Mutating a minibinder against a bacterial ABC transporter substrate-binding protein

The target, a bacterial ABC transporter substrate-binding protein: MAVIWEPSVSPREIDAAARARGRKLLSLEVRRSDEIDRAFKTAIDARADALLVVSGGLLTSEARRIAELAAKSRLPAMYPLRFFVEGGGLISYGTDIVDVWRRAAAFVDKILKGAKPTDLPVEQPTKFELVINLKAAKALKLTIPQTLLLQADQLIE

The starting design, a 65-residue minibinder: SLAAKAAEFFEESEKSGISPEETLRRFPEFYDKHRDDAGSESDVEVAIALAQLYLLDSLLEERRQ

Co-folded model of the target and the binder:
């Protein structure tokens, strides 16, 4: 399994978790967009069986290109945001971090305007979105468990 | 850290025989309960990446069987 990541996030704990599950993790750091093709070549040459894409601004800005490279390489890939799957990616699981920060800021603003903390509504649970591209899964001959299909927030055909 | 607790969460779920699908259904509640333990945005990103790794690996395990 390969992990593609930007320097803002260290993959050390991800690597430890993969090793605990008996998986070898190939760490592929990307600092610039022109390193993405080389990262995919390294993963393919090492015969990686899957790709994990860690959240980052550069990788998100290249989401369509990354999704296309993974599909062309027949490499099952997990993405951090639905935007990747909308661009042709296989599967994403994650939350909208910007929305989390917006809700926190709105809560603080109400306090500054004189609301008491006990008078504010309980924060809603964090929404994690599971998005699955069924066409991509079929092309990879990957069986998605029925229970996981039922959990998906969106199925893309 | 949130990431360290997330690693424990997935290990304990696996040892308890909880299915990957059920574990992921439980992850948002775990996240909300422990998110104040996050020391950084990176800690949050790693914790979520552990869930992604767990899900991806579980899909590959079924393919190998």

The site centres on a largely nonpolar surface formed by target M1, I14, A17, A50, M78, Y93, F128 and L148, with charged target residues such as R21, R23 and D49 alongside. The binder's helix 3 covers most of it, helix 2 meets the region around target Y93, T126 and F128, and helix 1 contributes a salt bridge to target R21. All structures and changes in binding described here are computed predictions, and none has been measured. Mutations are always in the binder, and each candidate is built on the best design so far.

Candidate 1 is D32N, in helix 2. The aspartate rests against target P125 and T126 and hydrogen-bonds to both the backbone and side chain of T126. Set against the starting design, the variant is indistinguishable in predicted binding and is not kept. Asparagine retains the packing and the backbone bond, which suggests that the charge and the side-chain bond add little.

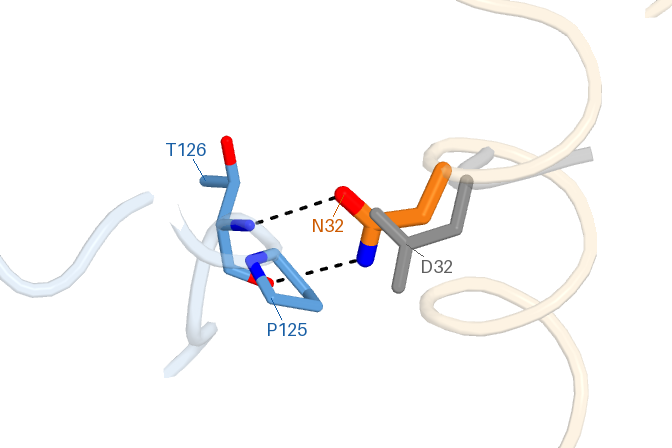
D32N beside target P125 and T126, with the old side chain in gray, the new one in orange and target residues in blue. The close-ups each come from a single predicted structure, whose polar contacts are dashed; some don't hold up in repeat predictions, and the text doesn't count them.

Candidate 2 is E41P+L60I, at opposite ends of helix 3. Binder E41 touches and hydrogen-bonds to target W101, while L60 contacts target A50. The bottom line is that predicted binding is unaffected, and the pair is set aside. Proline still touches W101 without the hydrogen bond, and isoleucine adds target D49 and P76. Both effects may be small, or they may cancel.

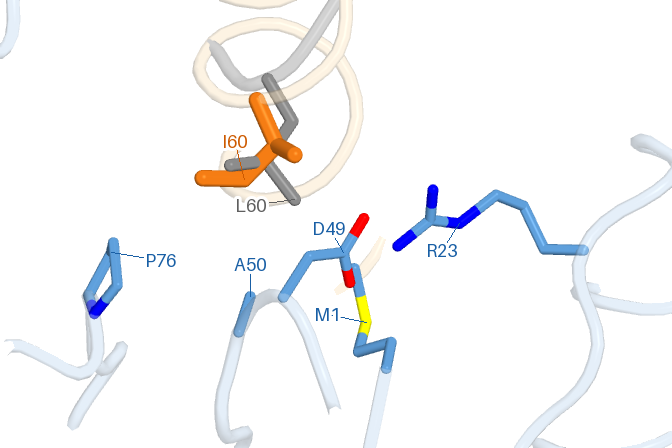
L60I with target M1, R23, D49, A50 and P76.

Candidate 3 is F27L+L60I. Binder F27, in helix 2, lies against target Y93 and F128, and L60 against target A50. When the pair is introduced, predicted binding is greatly weakened. L27 reaches only Y93, binder L24 loses its own contact with that tyrosine, and I60 simply stays on A50. Losing the ring between two target aromatics is the likelier cause, since L60I is tolerated in candidate 2.

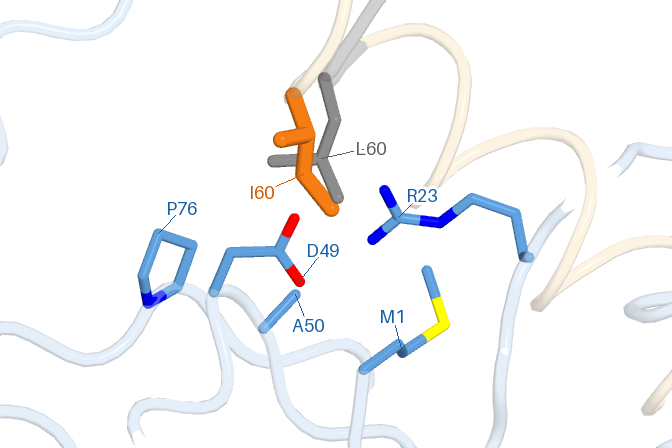
The L60I part of F27L+L60I, with target M1, R23, D49, A50 and P76.

Candidate 4 is A4N+L56K. Binder A4, in helix 1, only grazes target E13, whereas L56, in helix 3, sits among target M1, A50 and M78. Compared with the best design so far, its modelled binding is far inferior. N4 remains peripheral. K56 keeps the leucine's neighbours and forms a salt bridge with target D49, but lies near the positive target R23, and binder Q52 loses its hold on target M78 and Y93. A charge in this nonpolar spot probably costs more than the salt bridge returns, though L56K is not tested alone.

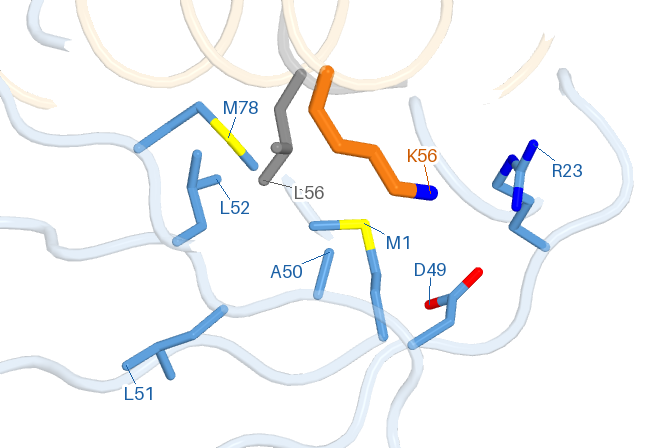
L56K among target M1, R23, D49, A50, L51, L52 and M78.

Candidate 5, L56I, changes the same leucine on target M1, A50 and M78. The result is no real change in predicted binding, so leucine stays. Isoleucine keeps M1 and M78 but not A50, and binder L59 picks up target I144. The position seems to accept another hydrophobic shape of the same size.

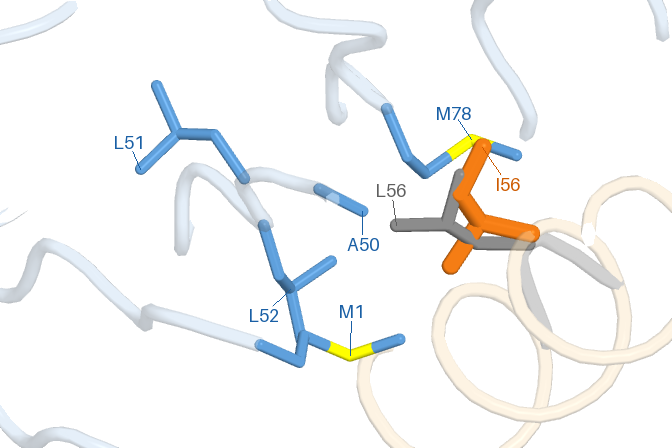
L56I with target M1, A50, L51, L52 and M78.

Candidate 6 is F27Q, replacing the ring that meets target Y93 and F128. With this mutation in place, computed binding is much weaker. Glutamine hardly reaches either aromatic, and contacts shift further along helix 2, where binder Y31 leaves target T126 and binder D32 loses its backbone hydrogen bond to it. This single mutation shows that F27 matters, plausibly because its broad nonpolar face seats the helix.

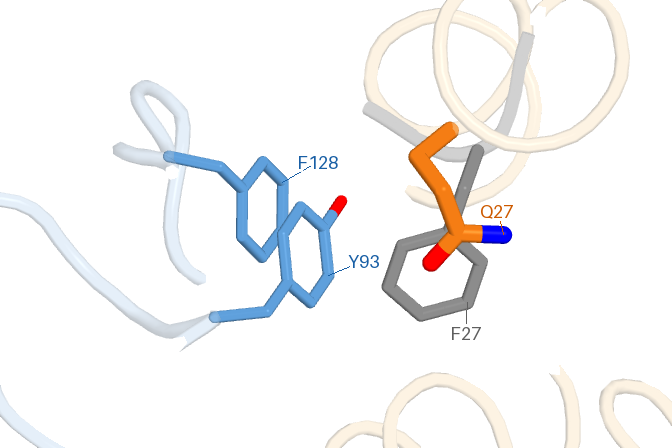
F27Q beside target Y93 and F128.

Candidate 7 is D32H+D57A. Binder D32 lies on target P125 and T126, and D57, in helix 3, forms salt bridges with target R21 and R23. Its predicted binding cannot be told apart from that of the best design so far, and neither mutation is kept. Histidine preserves the packing and the bond to the T126 backbone, while alanine gives up both salt bridges. Those ion pairs may be worth little because water competes for the charges.

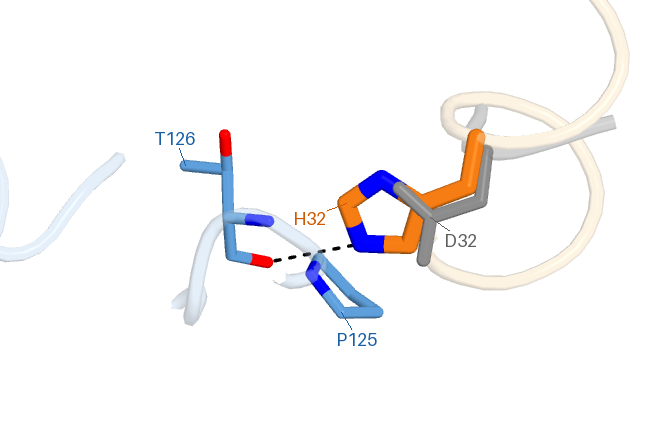
D32H beside target P125 and T126.

Candidate 8 is Y31N, at a helix 2 tyrosine that leans on target T126 and F128. On balance, predicted binding is unaffected, and tyrosine stays. Asparagine still touches F128 and hydrogen-bonds to target Q124 and the P125 backbone, while binder D32 loses some of its contacts nearby. The new polar bonds may offset the lost packing.

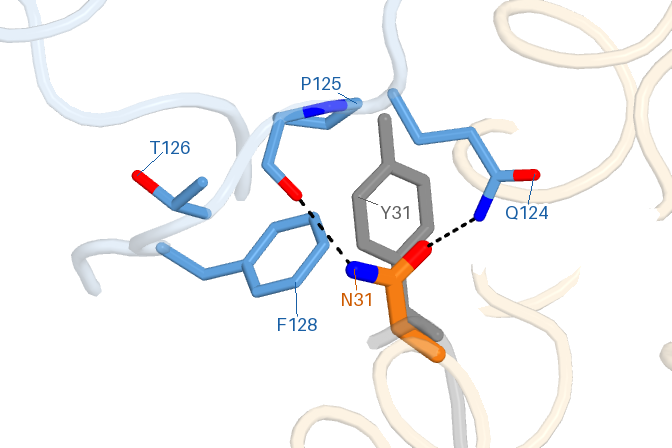
Y31N with target Q124, P125, T126 and F128.

Candidate 9 is L53F, in the middle of helix 3, where leucine contacts target M1, A17 and A18. When it is introduced, predicted binding improves, and this becomes the best design so far. Phenylalanine keeps those partners and extends to target I14 and R21, while binder E61 gains a salt bridge with target R23. The larger ring probably fills space along the target helix that leucine leaves open.

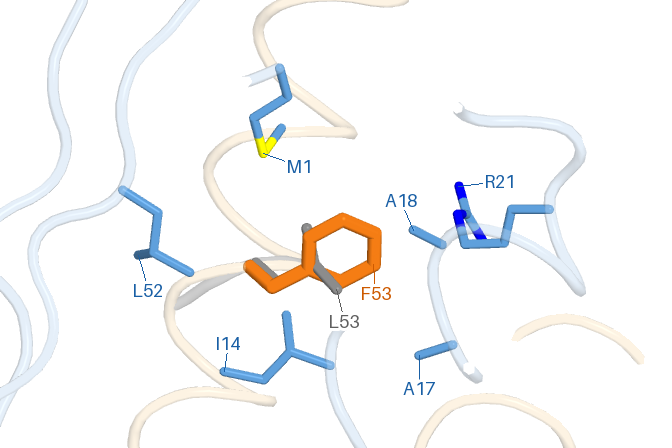
L53F among target M1, I14, A17, A18, R21 and L52.

Candidate 10 adds A49V+R64H, both in helix 3. Binder A49 touches target I14, and R64 pairs with target D49 while lying near the like-charged target R23. Set against the L53F design, its predicted binding is inferior. Valine adds contacts with target L52 and V54, histidine loses the salt bridge, and binder E61 parts from R23. Crowding by a branched side chain, the lost ion pairs, or both could be responsible.

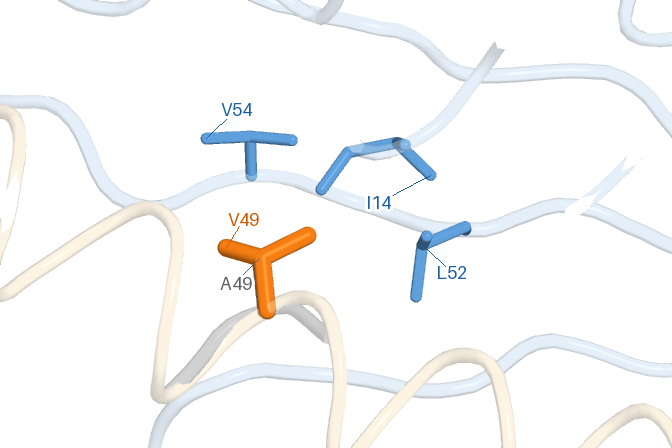
A49V with target I14, L52 and V54.

Candidate 11 is L24M+F27R, in helix 2. Both original residues rest on target Y93, and F27 also on target F128. The bottom line is far poorer predicted binding. Methionine finds no lasting contact, arginine only brushes Y93, and binder P28 comes off F128. A charged group is a poor match for this aromatic surface, which fits the other F27 replacements, although L24M may share the blame.

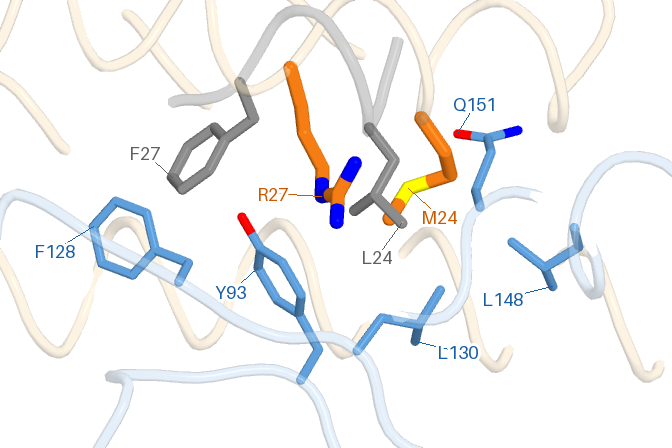
L24M+F27R with target Y93, F128, L130, L148 and Q151.

Candidate 12 is Q52N+F53I, in helix 3. Binder Q52 fits against target M78, P80 and Y93 and hydrogen-bonds to the Y93 backbone, while F53 spans target M1, I14, A17, A18 and R21. With both introduced, modelled binding is sharply weakened. Asparagine keeps only M78 and bonds to the backbone of target Y79 instead, and isoleucine touches just target I14 and L52. Shortening adjacent central side chains probably leaves the interface underfilled, but their shares cannot be separated.

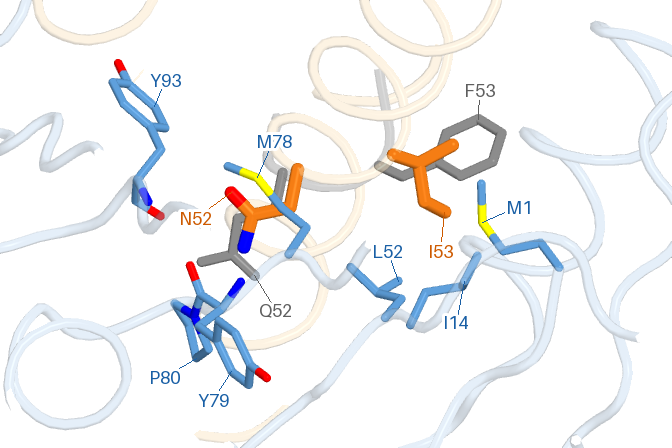
Q52N+F53I with target M1, I14, L52, M78, Y79, P80 and Y93.

Candidate 13 is D32E+E62R. Binder D32 contacts target P125 and T126, and E62, near the end of helix 3, touches target P145. Compared with the best design so far, it is predicted to bind about equally and is not kept. Glutamate reproduces the aspartate's hydrogen bonds, and arginine still touches P145. Contact with an uncharged proline presumably depends little on the sign of the charge.

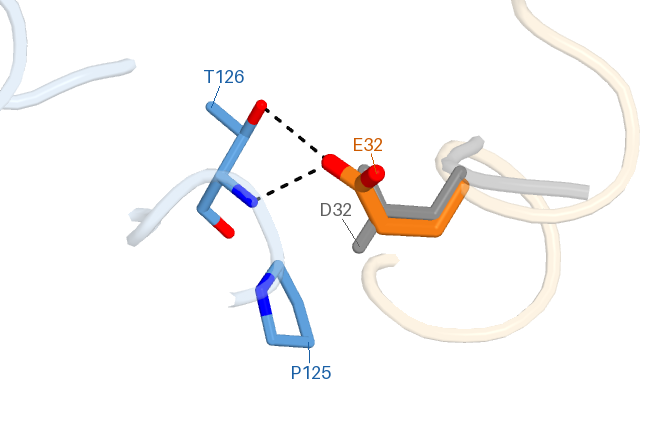
D32E beside target P125 and T126.

Candidate 14 is R63S, late in helix 3, where arginine lies against target L142 and hydrogen-bonds to the backbone of target L140. In sum, predicted binding is unaffected, and arginine stays. Serine gives up both contacts and bonds to the backbone of target T143, apparently an even trade at the rim of the site.

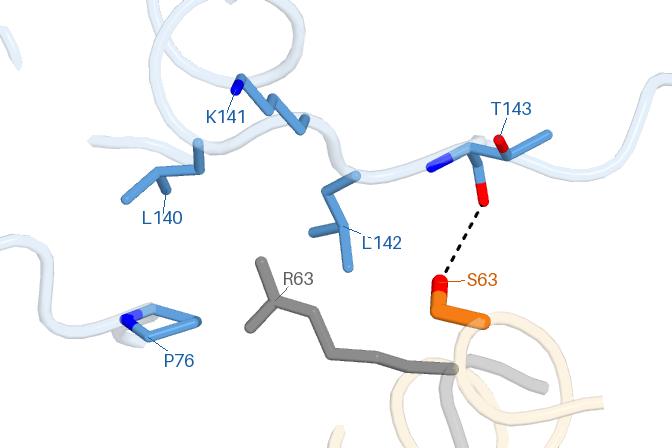
R63S with target P76, L140, K141, L142 and T143.

Candidate 15 is A51L, at a helix 3 alanine touching target Y93. Introducing it leaves computed binding essentially unchanged, and it is not carried forward. Leucine meets the same tyrosine and finds no new partner, so its extra bulk probably buries little more of the target.

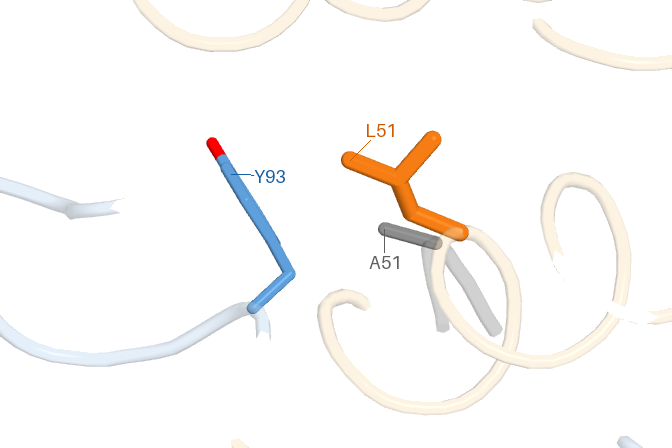
A51L beside target Y93.

Candidate 16 is Q52M, replacing the glutamine that contacts target M78, P80 and Y93 and bonds to the Y93 backbone. Against the best design so far, its predicted binding is indistinguishable, so glutamine stays. Methionine loses the hydrogen bond but adds target L52 and Y79 to the packing. Together with candidate 12, this suggests that reach may matter more than polarity here.

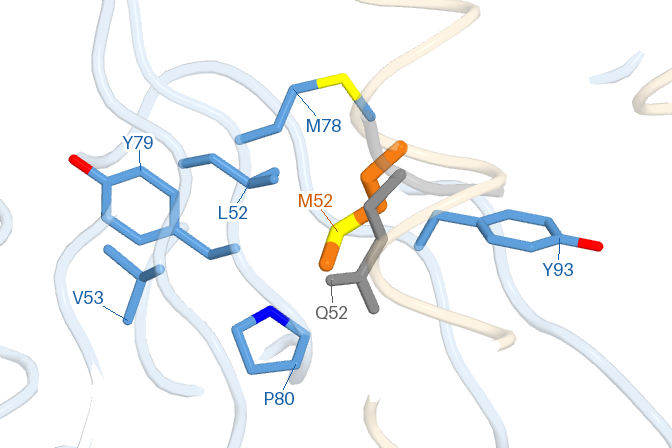
Q52M among target L52, V53, M78, Y79, P80 and Y93.

Candidate 17 is A7L+L60I. Binder A7, in helix 1, has no consistent contact with the target, and L60 touches target A50. The result is improved predicted binding, and both mutations join L53F in the best design so far. L7 reaches target A17, I60 adds target D49 and P76, and binder S42 gains a hydrogen bond to the backbone of target S8. Wider nonpolar coverage is a likely reason. The same I60 contacts bring no gain in candidate 2, which hints at a role for A7L, but neither mutation is tested alone.

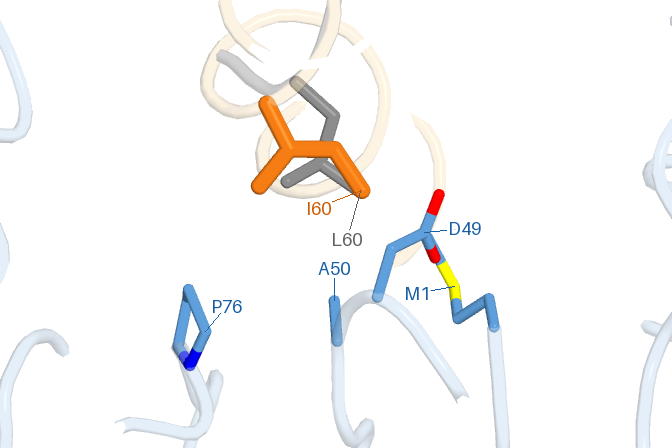
The L60I part of A7L+L60I, with target M1, D49, A50 and P76.

Candidate 18 is A3T+A51E. Binder A3, in helix 1, touches target E13, and A51 touches target Y93. When the pair is introduced, predicted binding stays essentially the same, and neither is kept. Each new side chain retains its partner, so both positions appear to have room to spare. Binder L7 loses target A17 at no evident cost, so that contact alone does not readily explain candidate 17.

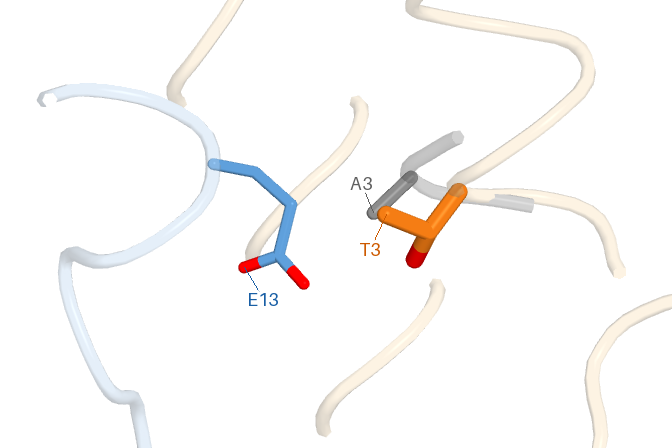
A3T beside target E13.

The best design overall carries A7L+L53F+L60I and is predicted to bind far better than the starting design: SLAAKALEFFEESEKSGISPEETLRRFPEFYDKHRDDAGSESDVEVAIALAQFYLLDSLIEERRQ

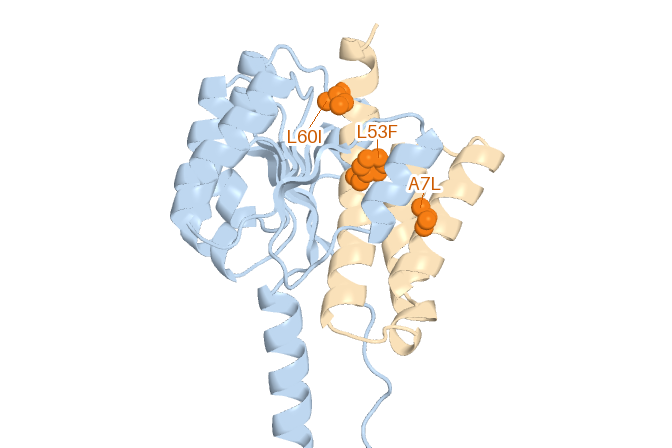
The whole final complex, with the target in pale blue, the binder in pale orange and the side chains of A7L, L53F and L60I as orange spheres.

The predictions favor a binder that covers this target's nonpolar surface with well-fitted side chains, above all two aromatic rings. Phenylalanine at binder position 27 lies against target Y93 and F128, and phenylalanine at 53 does better than leucine against target M1 and the helix running from I14 to R21. Binder position 56 suits leucine or isoleucine, and 52 suits a long, uncharged side chain, glutamine or methionine, that reaches target P80 and Y93. Leucine at 7 and isoleucine at 60 are favored as a pair.

The predictions are more lenient at binder positions 3, 31, 32, 41, 51, 57, 62 and 63, where the replacements tried leave modelled binding about the same, even when a hydrogen bond or salt bridge disappears. They argue most clearly against giving up the ring at 27. On the less certain evidence of paired mutations, they also disfavor a charge at 56, shorter side chains at 52 and 53 together, and valine at 49 combined with histidine at 64.